# Fitting a nanobody to an LtfC/p132/Gp6 beta-sandwich

An isoleucine on a strand of the target sits at the heart of this site, surrounded by aromatic rings from a nanobody. The target is an LtfC/p132/Gp6 beta-sandwich domain-containing protein.

Target sequence: MTQTIGHQPALQVLRLLDGQDLLHVFKVVGDPIPEGSVVALQILNRDRTFTYGIWPVTDEPEGWTLHIDAADHANIPHGAWFRLSVTYPNEGRFHWIAGPVERNRR

Starting nanobody: QLQLVESGGGLVQAGGSLRLSCTASGSGYSMGWFRQGPGKEREFVAYINSKGGGTYYADSVKGRFTISRDNAKNTLYLQMNSLKSEDTAVYYCAAFVKRGGRHTMVWGKGTRVTVSS

Computed backbone of the complex, before any changes:
């Protein structure tokens, strides 16, 4: 993915706390996401050469919901990078949100 | 409780192919493959949604690996082609078990793949 004549993702910060699950609800404005799409959050290293993981974001009554258990994000360092991606059934992929991971240690 | 058992690992020459399988004791989960190479952290490889139509691959394997599933058999597959020495790892099957909008990852015990040059 490279440049950017097209859509640019919204820049956000993903905050992770040791020992705490991450639970977040995204709300879709505009057209609904087509059936069969994959909505997922990916976390990578800063250079984007290594992917720590990917987690589904699912359509729930309260909105599109992301949940990552504390144990599953424990190895992700401060300064990693995340992307929220929608992959449509025809394999078109767009990063709707992206940005740095901040990890607050306790 | 969900159990995942991987199989199909082995020794293969570079450029070769292997097919990994993961049998699940239940159904209805998004699933994925992860791998852990010698001295490295566990790395995402591929993801497939519960119905099988949506997939996602790490850049390092895209075009060479194909994830698929047979939901009638509760089985997840990873077809690995054009294998490289860098693909040497223990490969883990994972499932995202959903409860009320929350997901817990369940892991298999892993199957070892060794790619010789």
């Amino acid at each position: 993915m490279t440049q950017t004549i097209g859509h640019q993702p919204a820049l956000q910060v993903l905050r992770l706390l040791d020992g705490q699950d991450l639970l977040h609800v995204f709300k879709v404005v505009g057209d609904p996401i087509p059936e069969g799409s994959v909505v997922a959050l990916q976390i990578l290293n800063r250079d984007r050469t290594f992917t720590y993981g990917i987690w589904p974001v699912t359509d729930e009554p309260e909105g599109w919901t992301l949940h990552i258990d504390a144990a599953d994000h424990a190895n992700i360092p401060h300064g990693a990078w995340f992307r929220l991606s929608v992959t449509y059934p025809n394999e078109g992929r767009f990063h709707w949100i992206a940005g740095p991971v901040e990890r607050n240690r306790r | 409780q969900l159990q995942l058992v991987e199989s199909g690992g082995g020794l293969v020459q570079a450029g070769g192919s292997l097919r990994l399988s993961c049998t699940a004791s239940g159904s209805g989960y998004s699933m994925g493959w992860f791998r852990q190479g010698p001295g490295k952290e566990r790395e995402f490889v591929a993801y497939i949604n519960s119905k099988g139509g949506g997939t996602y691959y790490a850049d390092s394997v895209k075009g060479r690996f194909t994830i698929s599933r047979d939901n009638a058999k509760n089985t997840l597959y990873l077809q690995m082609n054009s294998l490289k020495s860098e693909d040497t790892a223990v490969y883990y099957c994972a499932a995202f078990v959903k409860r009320g909008g929350r997901h817990t990852m369940v892991w298999g015990k892993g199957t070892r793949v060794t790619v010789s040059s």

Every structure and outcome here comes from computation, with no assay behind it. Residues are numbered sequentially along each chain, without an antibody scheme, and that isoleucine is the target's Ile54. Each mutant is made from the running best and compared with it.

## 1. K98V

The binder's Lys98 forms a salt bridge with the target's Glu60. Can we order K98V and expect to keep binding?

Result: No, predicted binding drops sharply. The mutant has no reliable pose to inspect, but a short, uncharged valine cannot pair with glutamate, which may explain the loss.

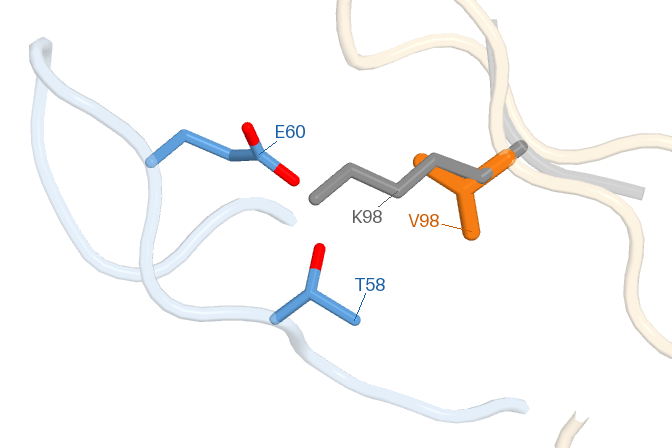
K98V near target Thr58 and Glu60, with the old side chain gray, the new one orange and the target's residues blue. These views use one predicted model apiece and draw its polar contacts as dashes; the text follows the consensus of the predictions, so the two can differ.

## 2. H103N

The binder's His103 rests against target Pro56 and Thr58, and its backbone hydrogen-bonds to target His67. Is the binder predicted to bind better with H103N?

Result: Yes, better, and this becomes the running best. Asn103 keeps the backbone bond, lies against His67 and adds a side-chain hydrogen bond to that residue's backbone. Elsewhere, binder Phe34 meets target Gly53, binder Lys98 bonds to target Thr58, and binder Arg102 pairs with target Asp69. The compact amide probably helps the whole loop settle.

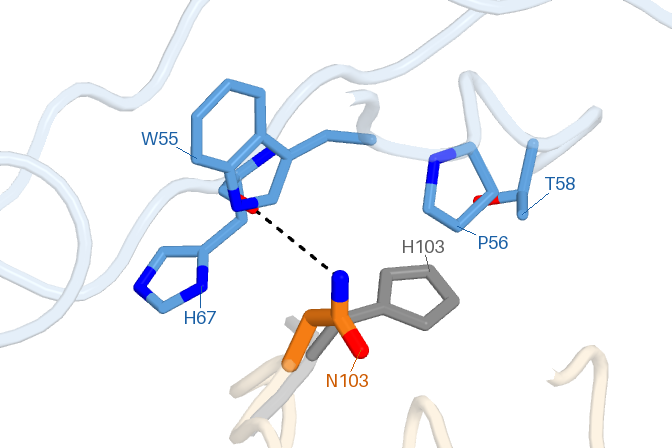
H103N with target Pro56, Thr58 and His67.

## 3. R102Y

The binder's Arg102 forms salt bridges with Asp21 and Asp69, both in target loops, and touches target His67. Is R102Y predicted to be a stronger or weaker binder than the running best?

Result: Much weaker. The complex cannot be modelled with confidence. Tyrosine probably suits this acidic patch poorly, putting a rigid, neutral ring where a flexible positive charge was.

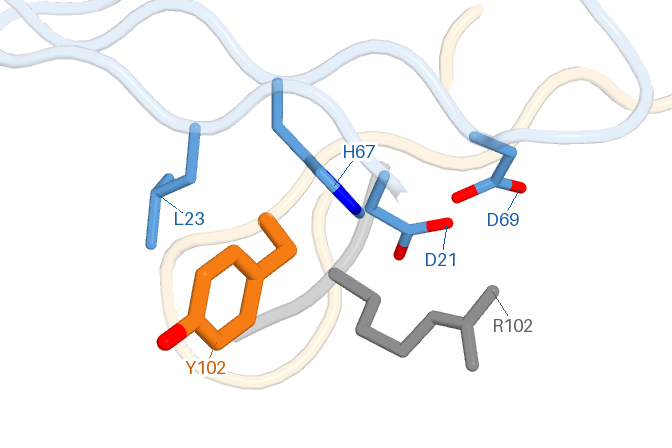
R102Y with target Asp21, His67 and Asp69.

## 4. N103R

The binder's Asn103 holds target His67 through both backbone and side chain. Which label fits N103R: beneficial, detrimental or neutral?

Result: Detrimental to predicted binding. Arg103 forms a salt bridge with target Glu60 and hydrogen bonds to target Thr58 and the Thr65 backbone. However, the hydrogen bonds to His67 disappear, and binder Lys98 loses its bond to Thr58. The new contacts seem to be worth less than those they displace.

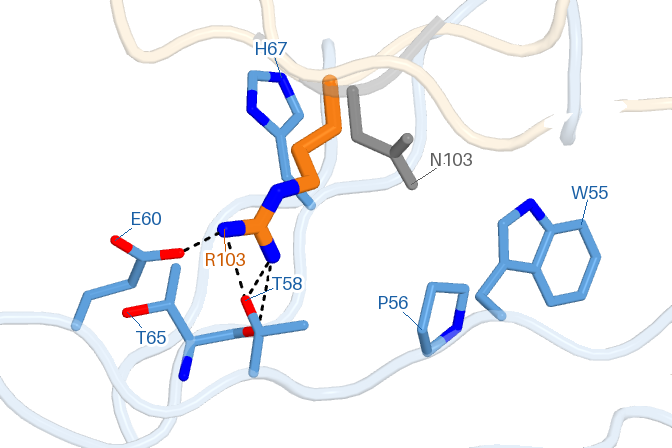
N103R with target Thr58, Glu60, Thr65 and His67.

## 5. N103I

N103I replaces the same binder asparagine, bonded to target His67, with a branched hydrocarbon. Would you rate it positive, negative or null for predicted affinity?

Result: Negative, most likely. Ile103 touches only target Pro56, and binder Lys98 again lets go of target Thr58. As with arginine, losing the His67 hydrogen bonds is a plausible cause.

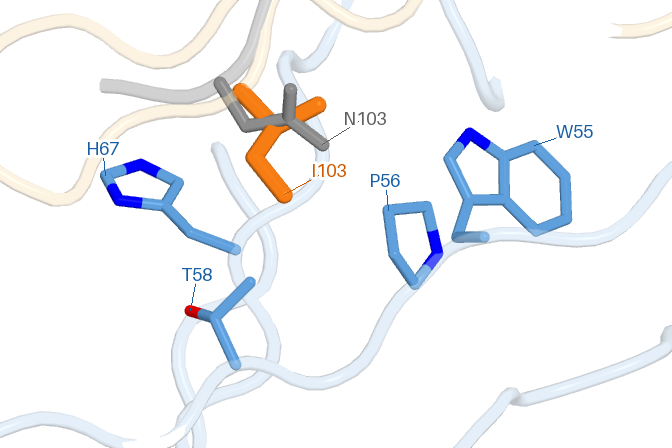
N103I with target Pro56, Thr58 and His67.

## 6. Y56N

The binder's Tyr56 lies across the target's strands, touching Val38, Ala40, Ile54, Ser85 and Arg93. It hydrogen-bonds to target Thr87 and the backbones of Val38 and Ser85. Can we order Y56N without expecting to lose binding?

Result: No, predicted binding falls steeply. Asn56 retains only Ile54 packing and gains a hydrogen bond to Arg93, while binder Phe34, Tyr47 and Lys98 also lose contacts. Asparagine appears too small to cover this surface.

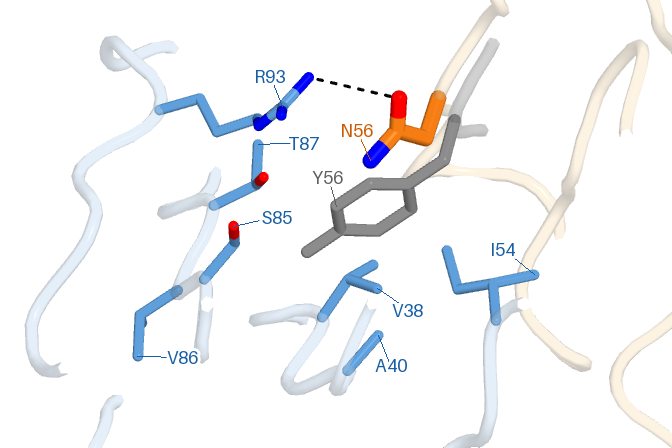
Y56N with target Val38, Ile54, Ser85, Thr87 and Arg93.

## 7. Y56R

Y56R puts a long, positive side chain in place of the binder ring that spans target Ile54 and Arg93. Should we expect better binding?

Result: No, far worse in the prediction, and no dependable pose emerges. Arginine lacks the aromatic ring, and its charge may be repelled by the target's Arg93.

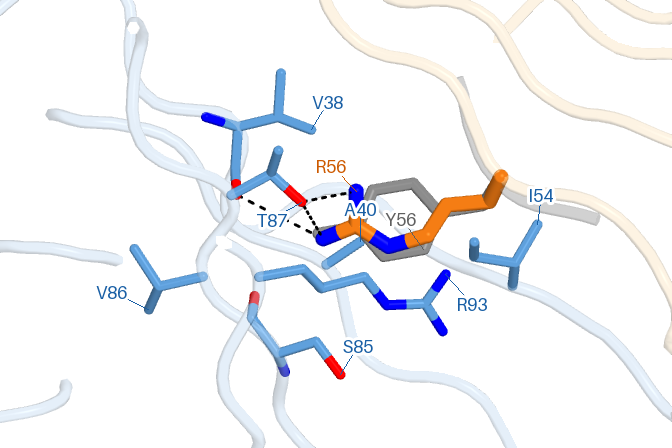
Y56R with target Ala40, Ile54, Ser85 and Arg93.

## 8. T55I

The binder's Thr55 hydrogen-bonds through its backbone to target Arg93. Does T55I make a stronger or weaker predicted binder than the running best?

Result: Stronger, and the running best is now H103N + T55I. Ile55 keeps the same backbone bond, while binder Tyr47 loses touch with target Pro56. These contacts do not explain the gain.

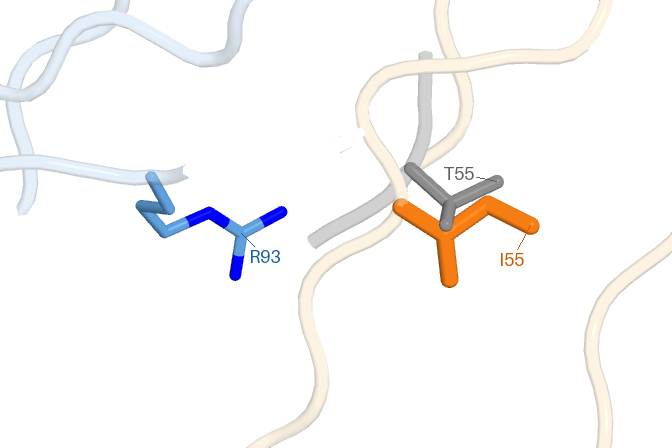
T55I with target Arg93.

## 9. F96E

The binder's Phe96 lies along a target strand, against Ile54, Trp55 and Pro56. Would you label F96E beneficial, detrimental or neutral?

Result: Strongly detrimental to predicted binding. The mutant cannot be placed reliably. Burying a carboxylate against these largely nonpolar residues is probably costly, since it gives up water without gaining a charged partner.

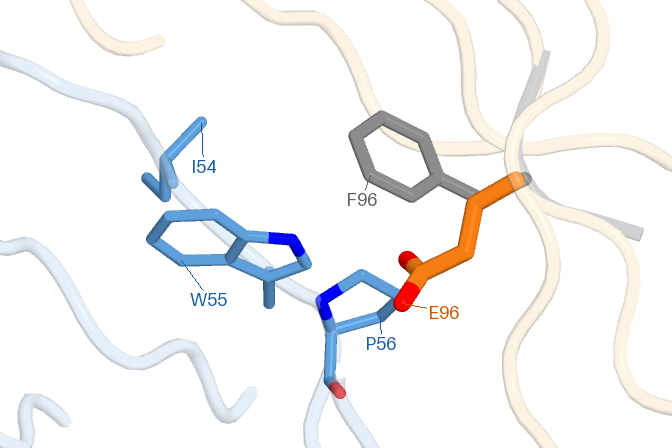
F96E laid onto the earlier design's pose, with target Ile54, Trp55 and Pro56.

## 10. M105I

The binder's Met105 touches the target's Trp55 and its helical Asp72. Is M105I positive, negative or null for predicted affinity?

Result: Negative, most likely, and by a wide margin. Ile105 still meets Asp72 but no longer reaches Trp55. Methionine's longer, unbranched chain may be what lets it fit against the tryptophan.

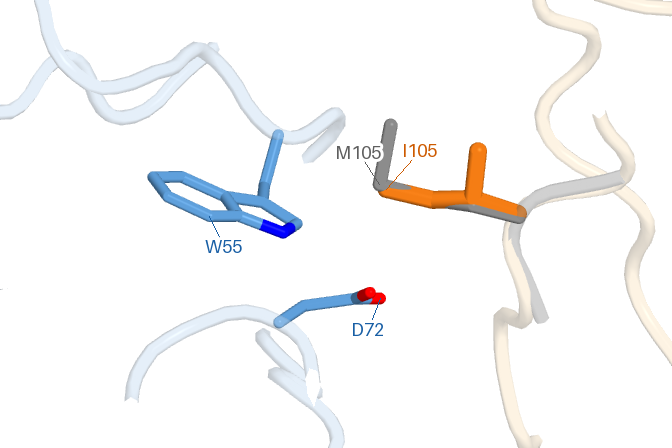
M105I with target Trp55 and Asp72.

## 11. F96Y

F96Y adds a hydroxyl to the binder ring that rests on target Ile54, Trp55 and Pro56. Can we order it and expect to keep binding?

Result: Yes, predicted binding improves, and F96Y joins H103N + T55I in the running best. Tyr96 preserves the packing and adds a hydrogen bond to the Ile54 backbone, the likely source of the gain. Even a nonpolar stretch offers polar partners in its main chain.

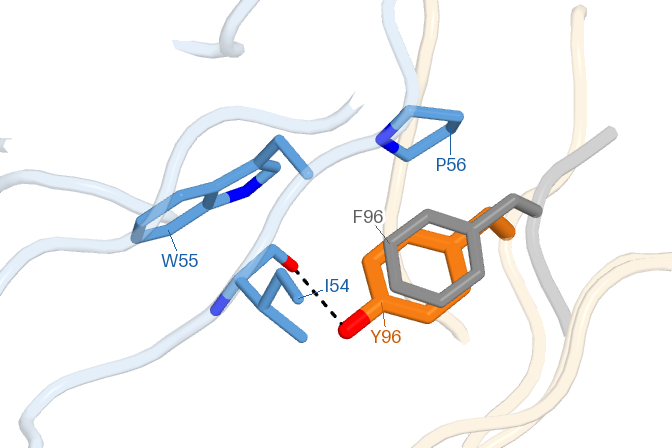
F96Y with target Ile54, Trp55 and Pro56.

## 12. Y56D

The binder's Tyr56 now touches target Ala40, Ile54, Ser85 and Arg93 and hydrogen-bonds to target Thr87. Is binding predicted to be better with Y56D?

Result: No, worse. Asp56 keeps Ile54, pairs with Arg93 and hydrogen-bonds to target Gln42, while binder Asp59 gains a salt bridge with target Arg83. But binder Ile55 loses its bond to Arg93, and binder Lys62 brings a like charge near that arginine. The new pairings apparently cannot repay these costs and the lost ring.

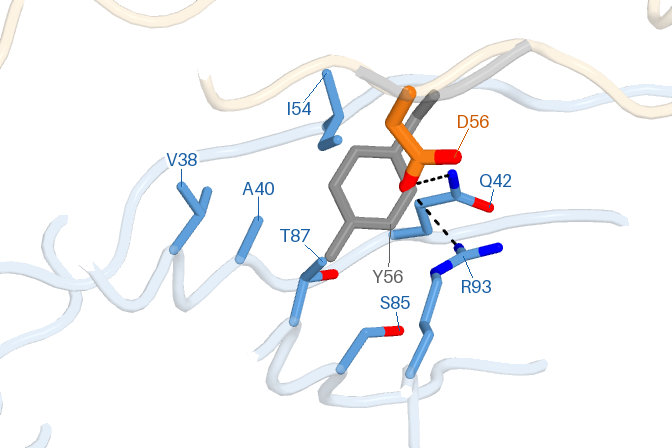
Y56D with target Gln42, Ile54 and Arg93.

## 13. R102Q

The binder's Arg102 still bridges target Asp21 and Asp69 beside His67. Should R102Q be a stronger or weaker predicted binder than the running best?

Result: Weaker. Gln102 stays against His67, but the salt bridges are gone. A neutral amide seems a poor substitute for a positive charge next to these aspartates.

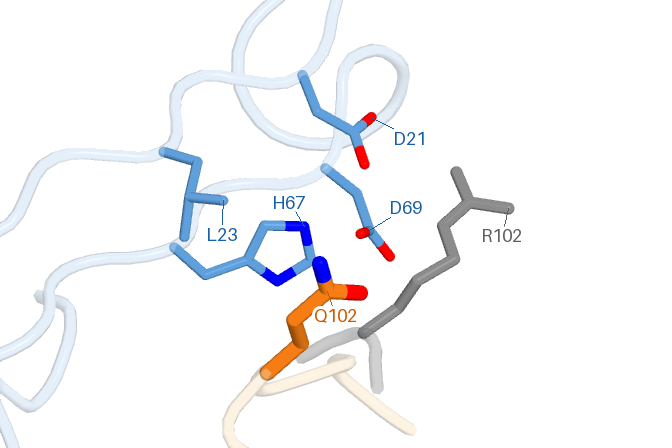
R102Q with target Asp21, His67 and Asp69.

## 14. Y96M

The binder's Tyr96 covers target Ile54, Trp55 and Pro56 and bonds to the Ile54 backbone. Which label would you choose for Y96M: beneficial, detrimental or neutral?

Result: Severely detrimental in the prediction, with no trustworthy pose. Methionine is hydrophobic but has neither a ring nor a side-chain hydrogen-bond donor, which suggests that nonpolar character alone is not enough here.

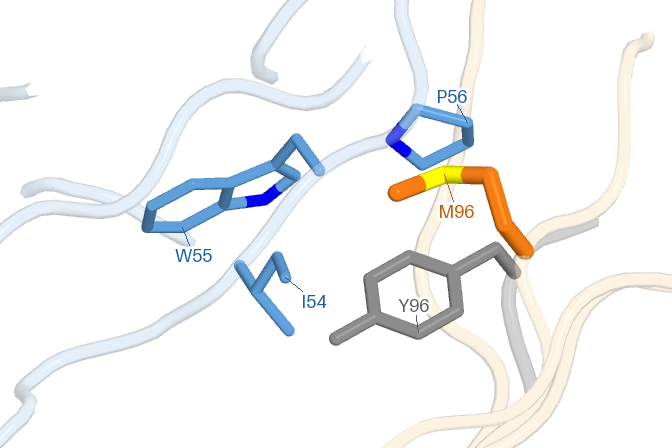
Y96M with target Ile54, Trp55 and Pro56.

## 15. Y96W

Y96W enlarges the binder ring that lies on target Ile54, Trp55 and Pro56. How would you rate it for predicted affinity: positive, negative or null?

Result: Null, most likely, so Tyr96 stays. Trp96 covers the same residues and also hydrogen-bonds to the Ile54 backbone. Its indole NH can plausibly do the work of tyrosine's hydroxyl.

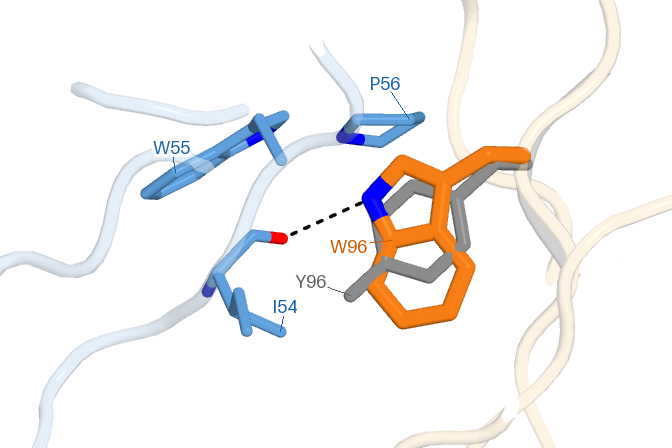
Y96W with target Ile54, Trp55 and Pro56.

## 16. Y47L

The binder's Tyr47 leans on target Ile54. Can we order Y47L without expecting a loss of binding?

Result: No, binding is predicted to drop. Leu47 still touches Ile54, but binder Asn49 leaves target Val38, and binder Tyr56 trades target Ser85 for Val38. The ring at 47 may help hold its neighbours in position.

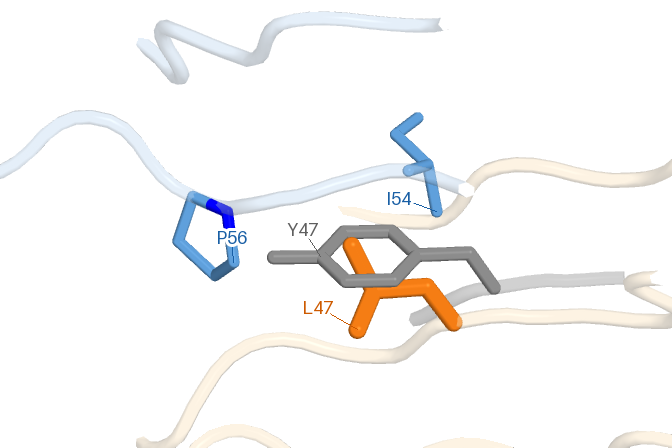
Y47L with target Ile54 and Pro56.

## 17. R102N

R102N puts a short amide in place of the binder arginine paired with target Asp21 and Asp69. Does the modelled binder hold the target better with it?

Result: No, worse. Asn102 touches target His67 without forming salt bridges. Binder Gly101 gains a backbone bond to His67, while binder Tyr56 loses its bond to target Thr87. As with tyrosine and glutamine, the missing charge is the simplest explanation.

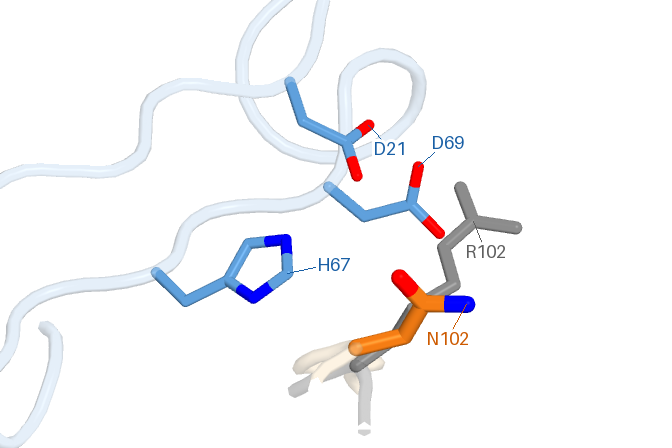
R102N with target Asp21, His67 and Asp69.

## 18. Y56W

The binder's Tyr56 spans target Ala40, Ile54, Ser85 and Arg93, with a hydrogen bond to target Thr87. Is Y56W predicted to be stronger or weaker than the running best?

Result: Neither, about on par, so Tyr56 stays. Trp56 keeps the packing and extends it to target Val38, but gives up the Thr87 bond. The extra surface may offset that loss.

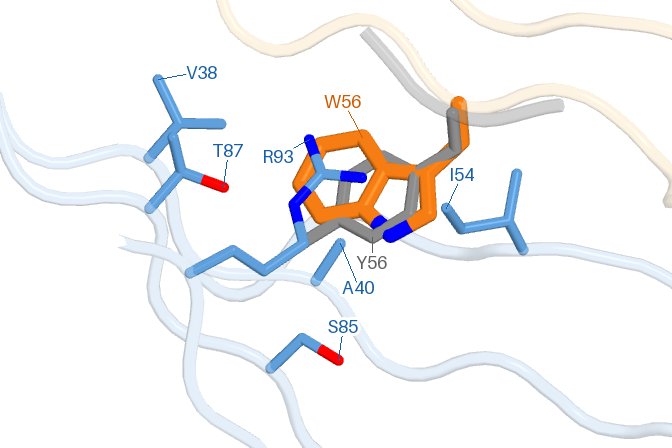
Y56W with target Val38, Ile54, Thr87 and Arg93.

## 19. Y96V

Y96V places a small, branched side chain where the binder's Tyr96 meets target Ile54, Trp55 and Pro56. Is it beneficial, detrimental or neutral?

Result: Highly detrimental to predicted binding, and the mutant's placement is uncertain. Valine is probably too short to cover the strand, and its side chain cannot bond to the backbone.

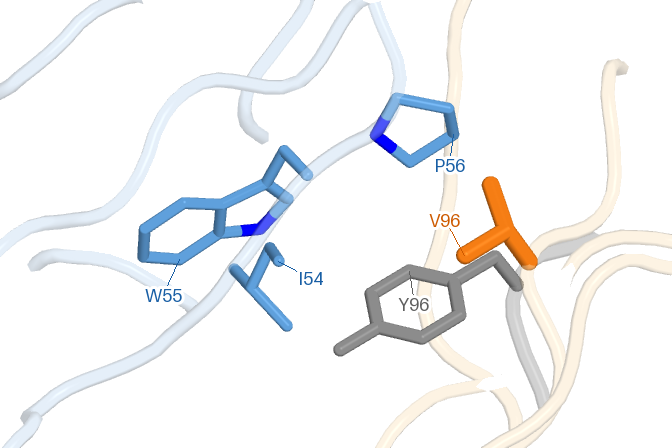
Y96V with target Ile54, Trp55 and Pro56.

## The overall best

The best design carries H103N + T55I + F96Y. It ranks far above the start, and its interface is predicted with moderate confidence.

Final sequence: QLQLVESGGGLVQAGGSLRLSCTASGSGYSMGWFRQGPGKEREFVAYINSKGGGIYYADSVKGRFTISRDNAKNTLYLQMNSLKSEDTAVYYCAAYVKRGGRNTMVWGKGTRVTVSS

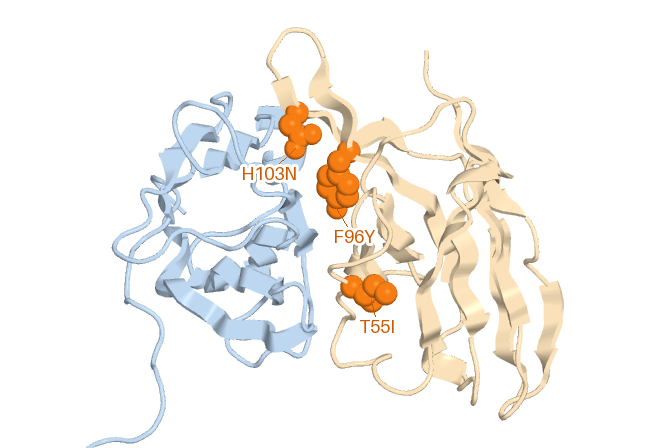
The whole final complex, with the target pale blue, the binder pale orange and side chains that differ from the start as orange spheres.

## What does this target want from a binder?

The predictions favor aromatic rings around the target's Ile54. Binder position 96 does best with a ring that can donate a hydrogen bond to the backbone, either tyrosine or tryptophan. The same residues suit binder position 56, and tyrosine beats leucine at 47. Binder Phe44 also touches Ile54 and pairs backbones with target Thr51, though no mutant tests it.

Around that core, the predictions favor matched polar partners: binder Lys98 for target Glu60, binder Arg102 for target Asp21 and Asp69, and binder Asn103 for target His67. They also prefer methionine to isoleucine at binder position 105, where it reaches target Trp55, and isoleucine to threonine at binder position 55, for reasons the contacts leave open.

They argue against removing the binder's rings at 47, 56 or 96, neutralizing its charges at 98 or 102, and trading the amide at 103 for a long charged or nonpolar side chain. Even a new salt bridge can come with weaker predicted binding when existing packing or hydrogen bonds are given up for it.